The target is a DUF2004 domain-containing protein from Burkholderiaceae.

Target sequence: MRIMAHYYFCAQHRVWHDNSIETNEAEMNLSLSDRAYKVISEFLDALNSMDKRALESKFGVTEPIRAEICETLEDYFGTKPSISLAPIEVAFSGKSESRLYIDLFEMDDGQSWGAECVLWVDGKAEEPILHVELGGPSDGLSLKYKYIGS

Starting minibinder sequence: FDEEALLKLIKKLVEERGIDFDDLEEIKEAAELIRRLLEEVLGEEIEGVELYPRGRQIQLKFIFKKDKNTTIDIIIFKSGTVRIFEEKRKK

Predicted complex (target, then binder):
């Protein structure tokens, strides 16, 4: 077994922290947070562009579900704005009214994760929360859309 | 629990009642009926209900007294569609 090293540089103290975990050399170790952020952003990009093919083939969002999402967003915002996650720099540590911008948690089955993501519009955190489940191989998270609500 | 059986019961309740999405008191009454149904079917005490009426949808979030790691969200759409989501977080 080889170590796939992952180090954080602390610029304030100019010190390297060794957070390495032993893994097989062929395995890629991106943080779960980075992988989650990437796949959820891809989902929101598909919604923003109304890419029906990507929504269905990659995310399993059929046309009836896509229409339901659009109706929900219209009811919250009055329009169909471009929606995003919090900026990556604050996404997993930042809060709005005691709610993390992205709350990423392990499900009790030990095989999947849930994510509750505050939606952002025009650089501001908004009311509706995107709910998704994340799973699949450690090197490629899949996303299952659940719902958008408060 | 059997999500499909519970979904059918809730859909039937919603269809028979006919909820006016502009009438907060009707929405509250429906939420109370669903709370009681859930307690009866699941055998678990519900500590509280969060209610979010938002245009053509009504979201109910059920908070259980003894199991803080489980939530049930029910979303009722004006179209008649009902969705149920159970979430069990690891402790």
């Amino acid at each position: 077994m080889r170590i796939m090293a992952h180090y954080y540089f602390c610029a304030q103290h100019r010190v390297w922290h060794d957070n390495s975990i032993e893994t097989n050399e062929a395995e890629m170790n991106l943080s779960l947070s980075d992988r989650a952020y990437k796949v959820i952003s891809e989902f929101l990009d598909a919604l923003n562009s109304m890419d029906k093919r990507a929504l269905e083939s990659k995310f399993g969002v059929t046309e009836p579900i896509r229409a339901e999402i659009c109706e929900t967003l219209e009811d919250y915002f009055g329009t169909k704005p471009s929606i995003s996650l919090a900026p990556i720099e604050v996404a997993f540590s930042g809060k709005s009214e005691s709610r993390l911008y992205i709350d990423l948690f392990e499900m009790d089955d030990g095989q999947s994760w849930g994510a509750e993501c505050v939606l952002w519009v025009d650089g501001k955190a908004e009311e509706p929360i995107l709910h998704v489940e994340l799973g699949g191989p450690s090197d490629g998270l899949s996303l299952k859309y659940k719902y958008i609500g408060s | 629990f059997d999500e499909e059986a519970l979904l059918k019961l809730i859909k039937k309740l919603v269809e028979e009642r006919g909820i006016d999405f502009d009438d907060l008191e009707e929405i509250k009454e429906a939420a109370e009926l669903i709370r009681r149904l859930l307690e009866e079917v699941l055998g678990e005490e519900i500590e509280g209900v969060e209610l979010y009426p938002r245009g053509r949808q009504i979201q109910l979030k059920f908070i259980f007294k003894k199991d803080k790691n489980t939530t049930i969200d029910i979303i009722i759409f004006k179209s008649g569609t009902v969705r149920i989501f159970e979430e069990k977080r690891k402790k």

All structures and outcomes here come from computed predictions of the interface, not from measurement.

## Mutant 1

Asp73Trp and Arg89Tyr are introduced into the starting binder. Asp73, on its third strand, hydrogen-bonds to and packs against target Tyr147, while loop residue Arg89 forms salt bridges with target Asp103 and Glu116 and rests on Phe105. In the prediction, the pair seems to diminish affinity sharply. The mutant cannot be placed reliably on the target. Lost charge pairing at 89 or excess bulk at 73 could be responsible.

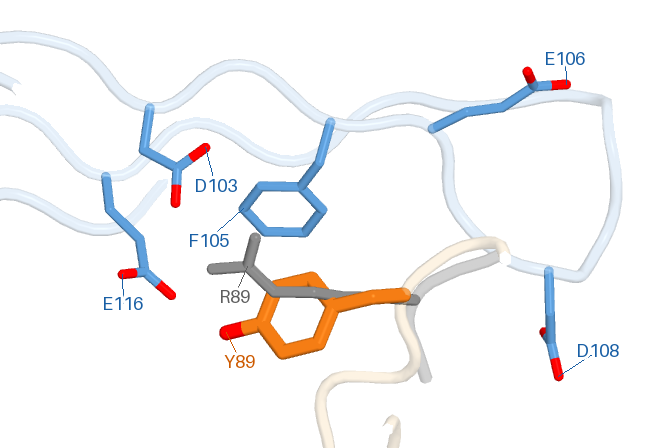
Arg89Tyr, laid onto the earlier pose near target Asp103, Phe105 and Glu116, with the old side chain gray, the new one orange and target residues blue. Throughout, dashed lines are the polar contacts of just the one model drawn; the description keeps to bonds found in a majority of the models.

## Mutant 2

Ile10Val alters a first-helix residue with no steady target contact. Arg56Gln replaces a loop arginine that forms salt bridges with target Glu71, Glu74 and Asp75. Predicted engagement of the target persists essentially unchanged. Gln56 keeps the packing and backbone hydrogen bond to Asp75, and in a shifted pose binder Gln57 bonds to the backbone of target Ile148. The salt bridges appear dispensable.

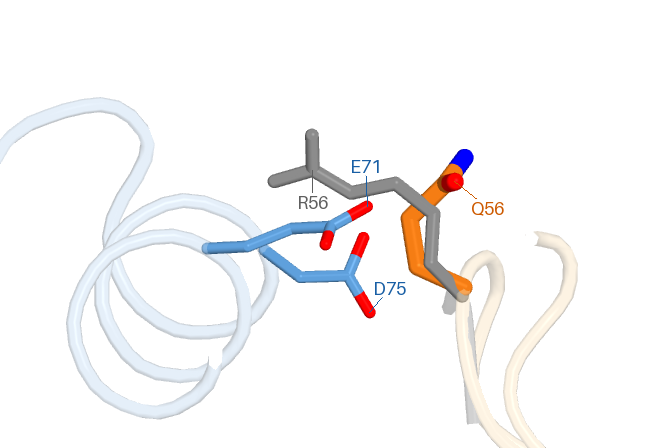
Arg56Gln near target Glu71 and Asp75, with the old binder laid onto the new pose.

## Mutant 3

Arg54Leu is combined with Arg56Lys. Arg54, on the first strand, lies against target Tyr76 and pairs with Glu127, while Arg56 faces the acidic helix around target Asp75. By the model's reckoning, this mutant is a stronger binder than the starting design, and it becomes the running best.

The pose shifts, and Leu54 nestles against target Tyr76, Glu127, Pro128, Gly149 and Ser150. Lys56 holds Asp75 much as glutamine does, and the backbone of binder Pro53 bonds to target Ser150. A compact hydrophobic side chain plausibly suits the tyrosine and proline rings, although neither mutation is tested alone.

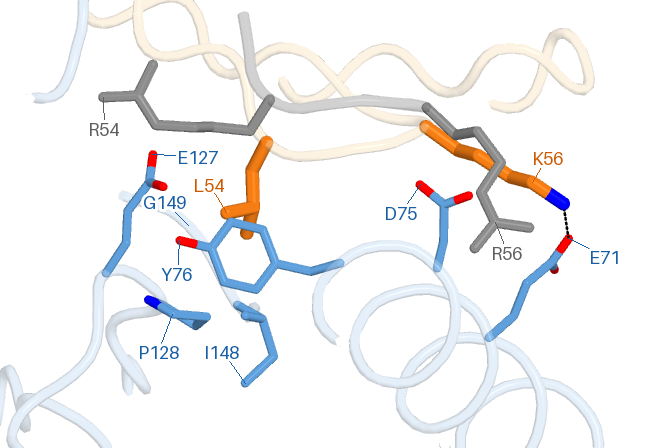
Arg54Leu and Arg56Lys near target Asp75, Tyr76, Glu127 and Pro128, with the old binder laid onto the new pose.

## Mutant 4

Asp73Thr and Phe85His surround target Tyr147, to which Asp73 hydrogen-bonds. Phe85, on the fourth strand, packs against both it and target Lys146. Upon mutation, the complex is predicted to form less readily. Thr73 preserves the hydrogen bond and His85 adds one to the Lys146 backbone, but binder Gln59 loses its bond to Tyr147. The smaller, polar histidine may cover this surface less well, though the threonine could also contribute.

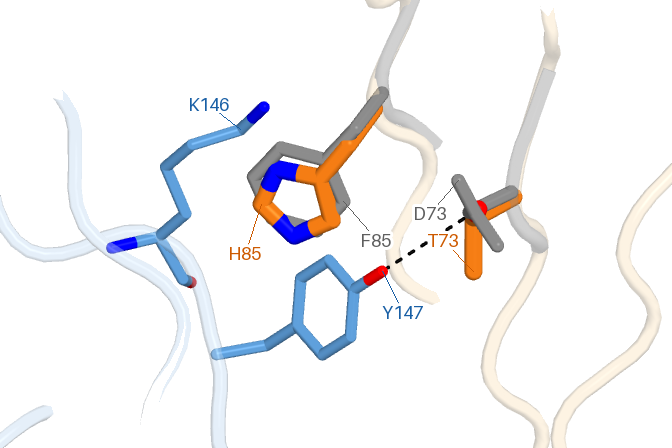
Phe85His and Asp73Thr beside target Lys146 and Tyr147.

## Mutant 5

Asp2Thr and Lys11Glu fall in the binder's opening loop and first helix, where neither residue steadily touches the target. The thing to know about this pair is that it leaves the predicted interaction alone. The new residues also stay clear of the target, which probably explains why even a charge reversal is tolerated.

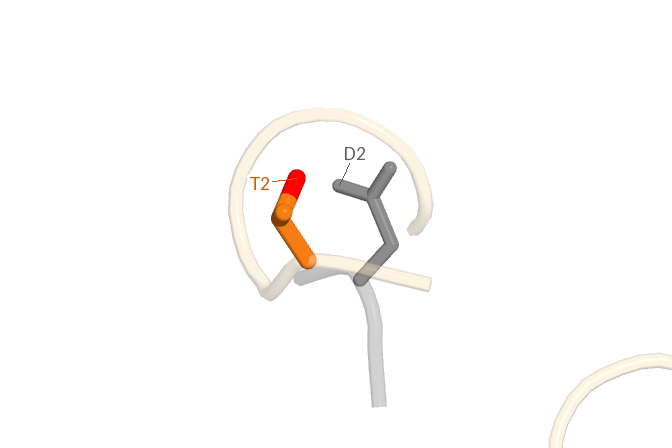
Asp2Thr, with no target residue close enough to be drawn.

## Mutant 6

Arg36Lys alters a second-helix residue near the like-charged target Arg14. Leu51Ile alters a first-strand residue that packs on target Tyr7 and pairs with its backbone. Together they seem to leave predicted affinity intact. Neither new residue keeps a steady contact, suggesting that the target's N-terminal segment contributes little.

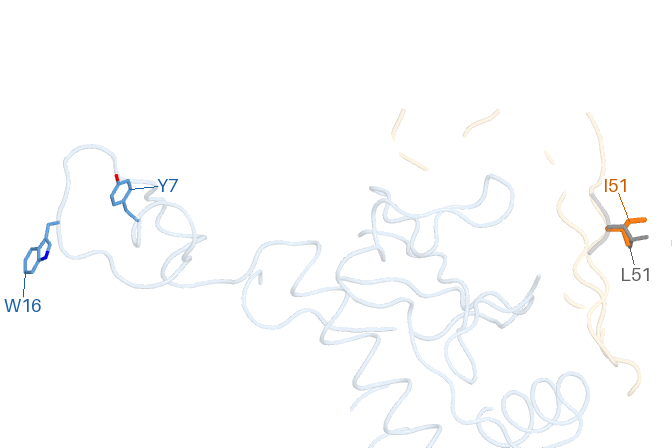
Leu51Ile with target Tyr7 and Trp16.

## Mutant 7

Glu47Asp and Gly48Glu are neighbors on the first strand. Glu47 shares a backbone hydrogen bond with target Ala11, and Gly48 grazes target Tyr8 and Phe9. Modelled engagement of the target stays about level. These contacts disappear without evident cost, so they are probably incidental.

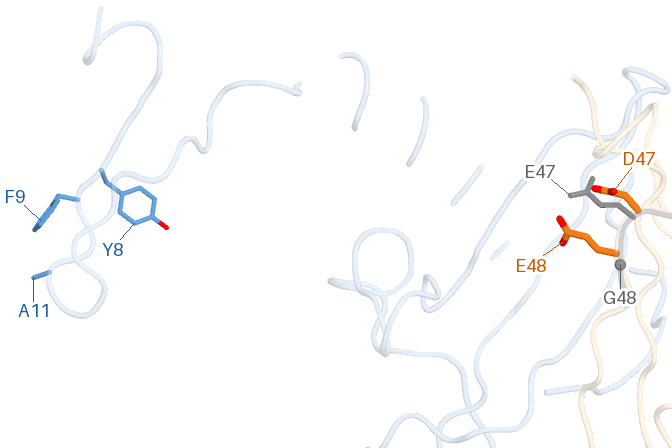
Glu47Asp and Gly48Glu with target Tyr8, Phe9 and Ala11.

## Mutant 8

Glu32Asp shortens a second-helix residue that touches target Phe9 and pairs with Arg14. Phe77Tyr adds a hydroxyl to a third-strand ring lying against target Glu68. The model rates this mutant about as good a binder as the running best. Asp32 makes no steady contact, while Tyr77 still lies against Glu68, so either six-membered ring seems to serve.

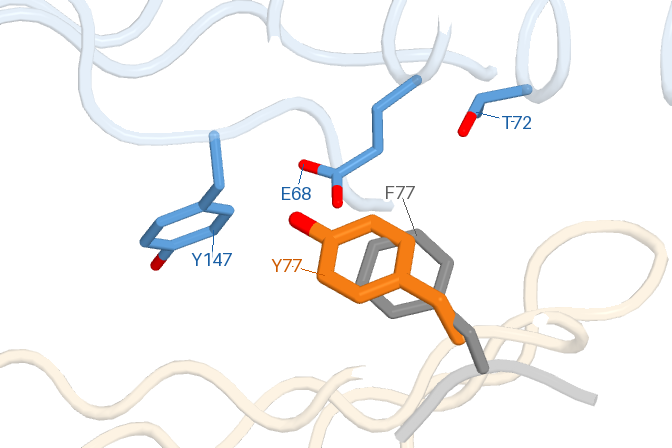
Phe77Tyr with target Glu68, Thr72 and Tyr147.

## Mutant 9

Glu50Ile replaces a first-strand residue touching target Tyr8, and Arg83Lys replaces the fourth-strand salt-bridge partner of target Glu68. With these mutations, the complex is expected to form less readily. Ile50 has no lasting contact and Lys83 retains the salt bridge, so the contacts do not readily explain the decline. Arginine's broader guanidinium group may grip the carboxylate better, but the mutations are not separated.

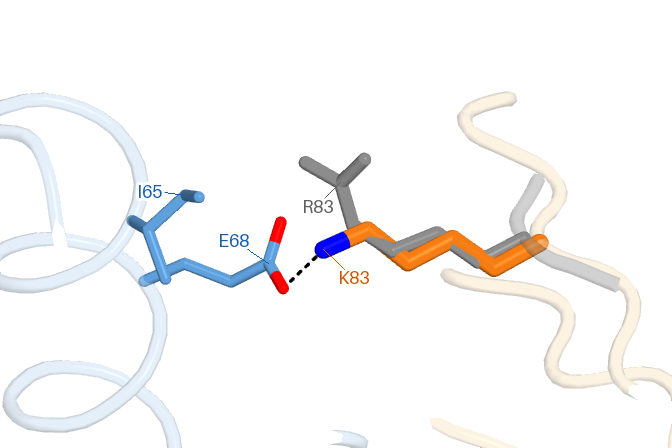
Arg83Lys with target Ile65 and Glu68.

## Mutant 10

Glu50Leu again replaces the residue against target Tyr8, while Leu54Gln puts an amide among target Tyr76, Pro128 and their neighbors. The main point is that the pair weakens the predicted interaction. Leu50 makes no steady contact. Gln54 keeps Tyr76 and bonds to the backbone of target Asp75, but gives up the rest of leucine's packing, and binder Pro53 releases target Ser150. The new hydrogen bond may be poor compensation for that lost packing.

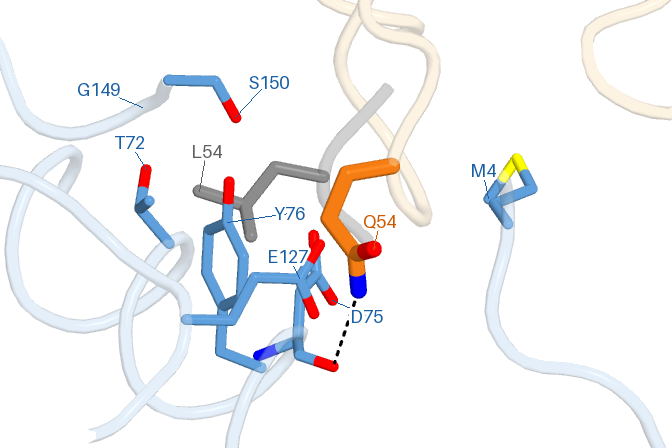
Leu54Gln with target Asp75, Tyr76, Glu127 and Ser150.

## Mutant 11

Leu24Ile, in the second helix, and Glu50Lys alter residues resting on target Tyr7 and Tyr8, respectively. They appear to leave computed affinity intact, although both contacts lapse. Since Glu50 is dispensable here, suspicion in mutants 9 and 10 falls more on positions 83 and 54, though a hydrophobic residue at 50 could carry its own cost.

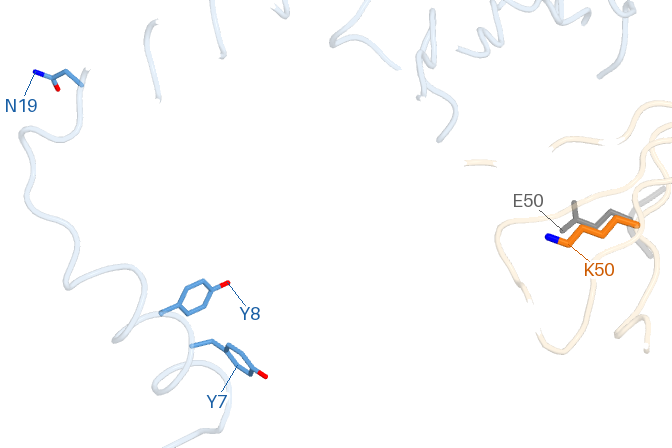
Glu50Lys with target Tyr7, Tyr8 and Asn19.

## Mutant 12

Phe85Met replaces the ring against target Lys146 and Tyr147, and Arg89Ile removes the charge that pairs with target Asp103 and Glu116. Predicted engagement of the target wanes. Met85 keeps the same partners, but Ile89 has no steady contact. Around target Tyr147, binder Lys61 gains a hydrogen bond while Gln59 loses one and Asp73 stops packing. As in mutant 1, the acidic patch may need a cation, although the loss of the ring at 85 could matter too.

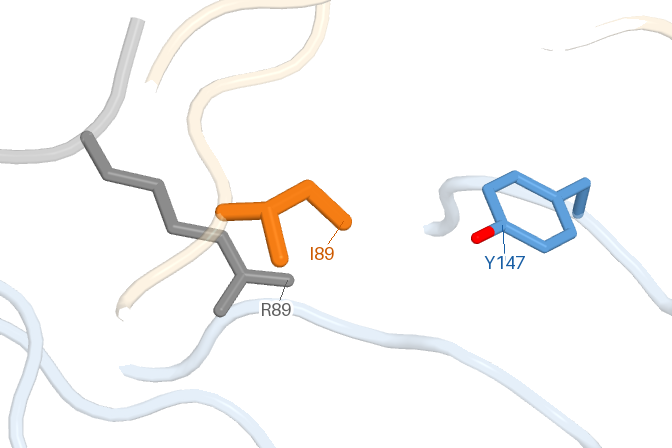
Arg89Ile with target Tyr147, the old binder laid onto the new pose.

## Mutant 13

Leu54Phe enlarges the side chain against target Tyr76 and Pro128. Lys90Glu reverses the charge of a loop residue that forms a salt bridge and a backbone hydrogen bond with target Glu106. The model judges this mutant a far weaker binder than the running best.

Glu90 keeps the backbone bond but now sets one acid beside another. Phe54 touches the same residues as leucine, yet binder Tyr52 and Pro53 lose target Ser150, and Lys56 trades its backbone bond to target Asp75 for a salt bridge. Repulsion at 90, crowding at 54, or both could account for the drop.

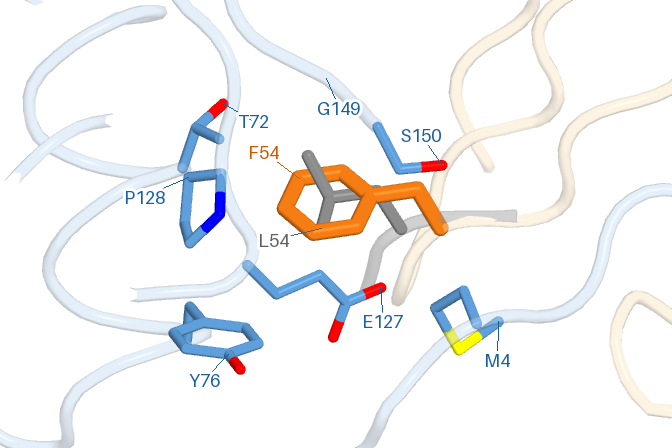
Leu54Phe with target Tyr76, Glu127, Pro128 and Ser150.

## Mutant 14

Arg35Asp alters a second-helix residue touching target Phe9 and Ala11, near Arg14. Phe77His shrinks the ring against target Glu68. Upon these changes, the modelled complex forms less readily. Asp35 has no steady contact, and His77 only brushes target Glu68 and Thr72. Binder Thr81 picks up Glu68, while Leu54 slips away from target Glu127 and Ser150. Given that tyrosine is tolerated, histidine may be too small or polar, though Asp35 cannot be excluded.

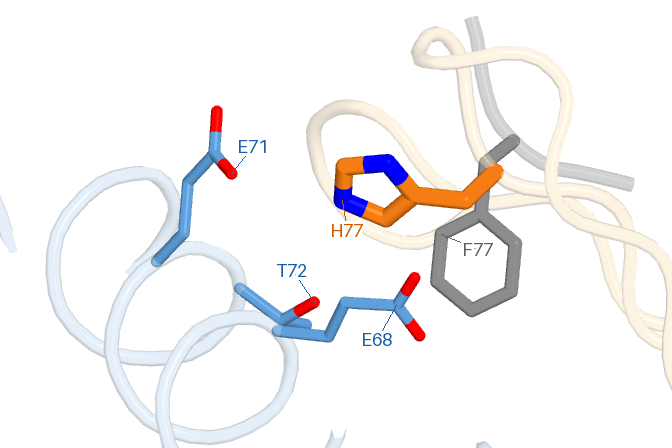
Phe77His with target Glu68, Glu71 and Thr72.

## Mutant 15

Ile46Leu, in a loop, and Ile63Val, on the second strand, alter residues that only skim target Ala11 and Tyr8, respectively. The point to note is that the predicted interaction is about the same. Neither replacement contacts the target steadily, consistent with conservative changes outside the main interface.

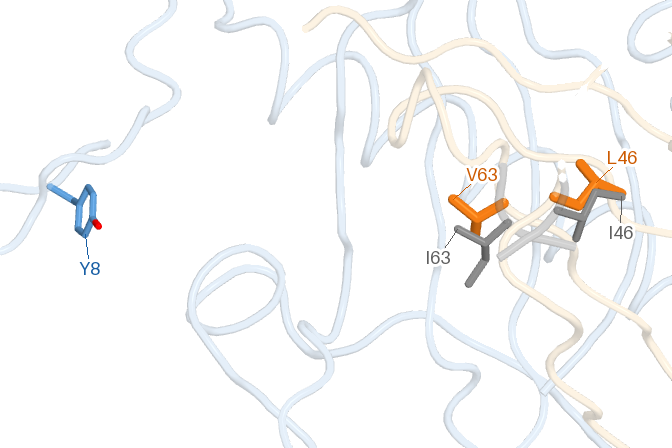
Ile46Leu and Ile63Val with target Tyr8.

## Mutant 16

Gln57Arg alters a second-strand residue hydrogen-bonded to target Thr72 and the Ile148 backbone. Glu87Thr replaces a fourth-strand acid that packs on target Phe105 and Met107 and pairs with Lys146, but also lies near Glu116. The pair seems to enhance predicted affinity, and both mutations are kept.

Arg57 preserves glutamine's hydrogen bonds, while Thr87 keeps the packing and hydrogen-bonds to Lys146. The pose shifts: binder Lys61 bonds to target Tyr147, and Leu54 moves from target Glu127 and Pro128 toward Asp75. Relief of the repulsion with Glu116 and added positive charge against an acidic surface are both plausible causes.

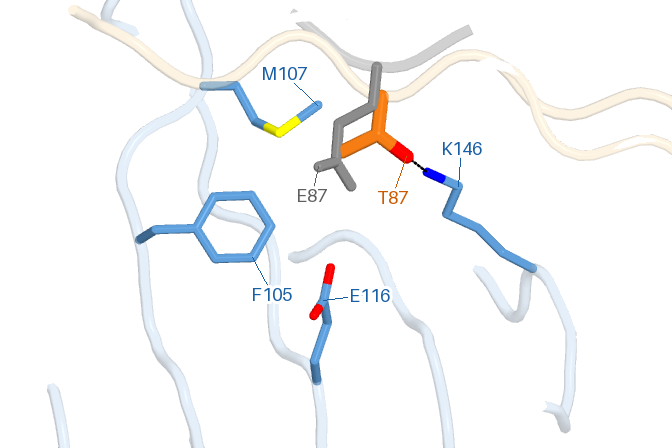
Glu87Thr with target Phe105, Met107, Glu116 and Lys146.

## What the predictions favor

The best design overall is mutant 16, carrying Arg54Leu, Arg56Lys, Gln57Arg and Glu87Thr. Its interface is modelled with confidence, and it is predicted to bind far better than the starting design.

Final sequence: FDEEALLKLIKKLVEERGIDFDDLEEIKEAAELIRRLLEEVLGEEIEGVELYPLGKRIQLKFIFKKDKNTTIDIIIFKSGTVRIFETKRKK

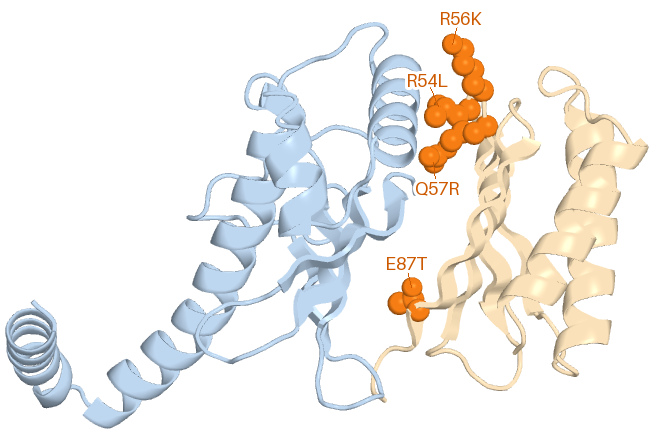
The whole final complex, with the target pale blue, the binder pale orange and side chains that differ from the start as orange spheres.

Because every mutation is tested in a pair, preferences at single positions are inferences. Against the target's acidic surface, the predictions favor binder Arg89 at Asp103 and Glu116, Lys90 at Glu106, and Arg83 at Glu68. Neutral threonine suits position 87, where target Lys146 and Glu116 lie close together. Arg57 bridges target Thr72 and Ile148, whereas position 56 accepts arginine, glutamine or lysine, each holding target Asp75 through a backbone hydrogen bond.

For packing, the predictions favor leucine at 54 against target Tyr76, and phenylalanine or tyrosine at 77 against target Glu68. Target Tyr147 is best surrounded by binder Phe85 and Ile75, with Asp73 and Lys61 supplying hydrogen bonds. The binder's helices and its contacts with the target's N-terminal segment appear to matter little.

The changes to avoid are those found in designs predicted to bind less well, chiefly an uncharged residue at 89, an acid at 90, glutamine or phenylalanine at 54, lysine at 83, histidine at 77, and replacement of Asp73 or Phe85.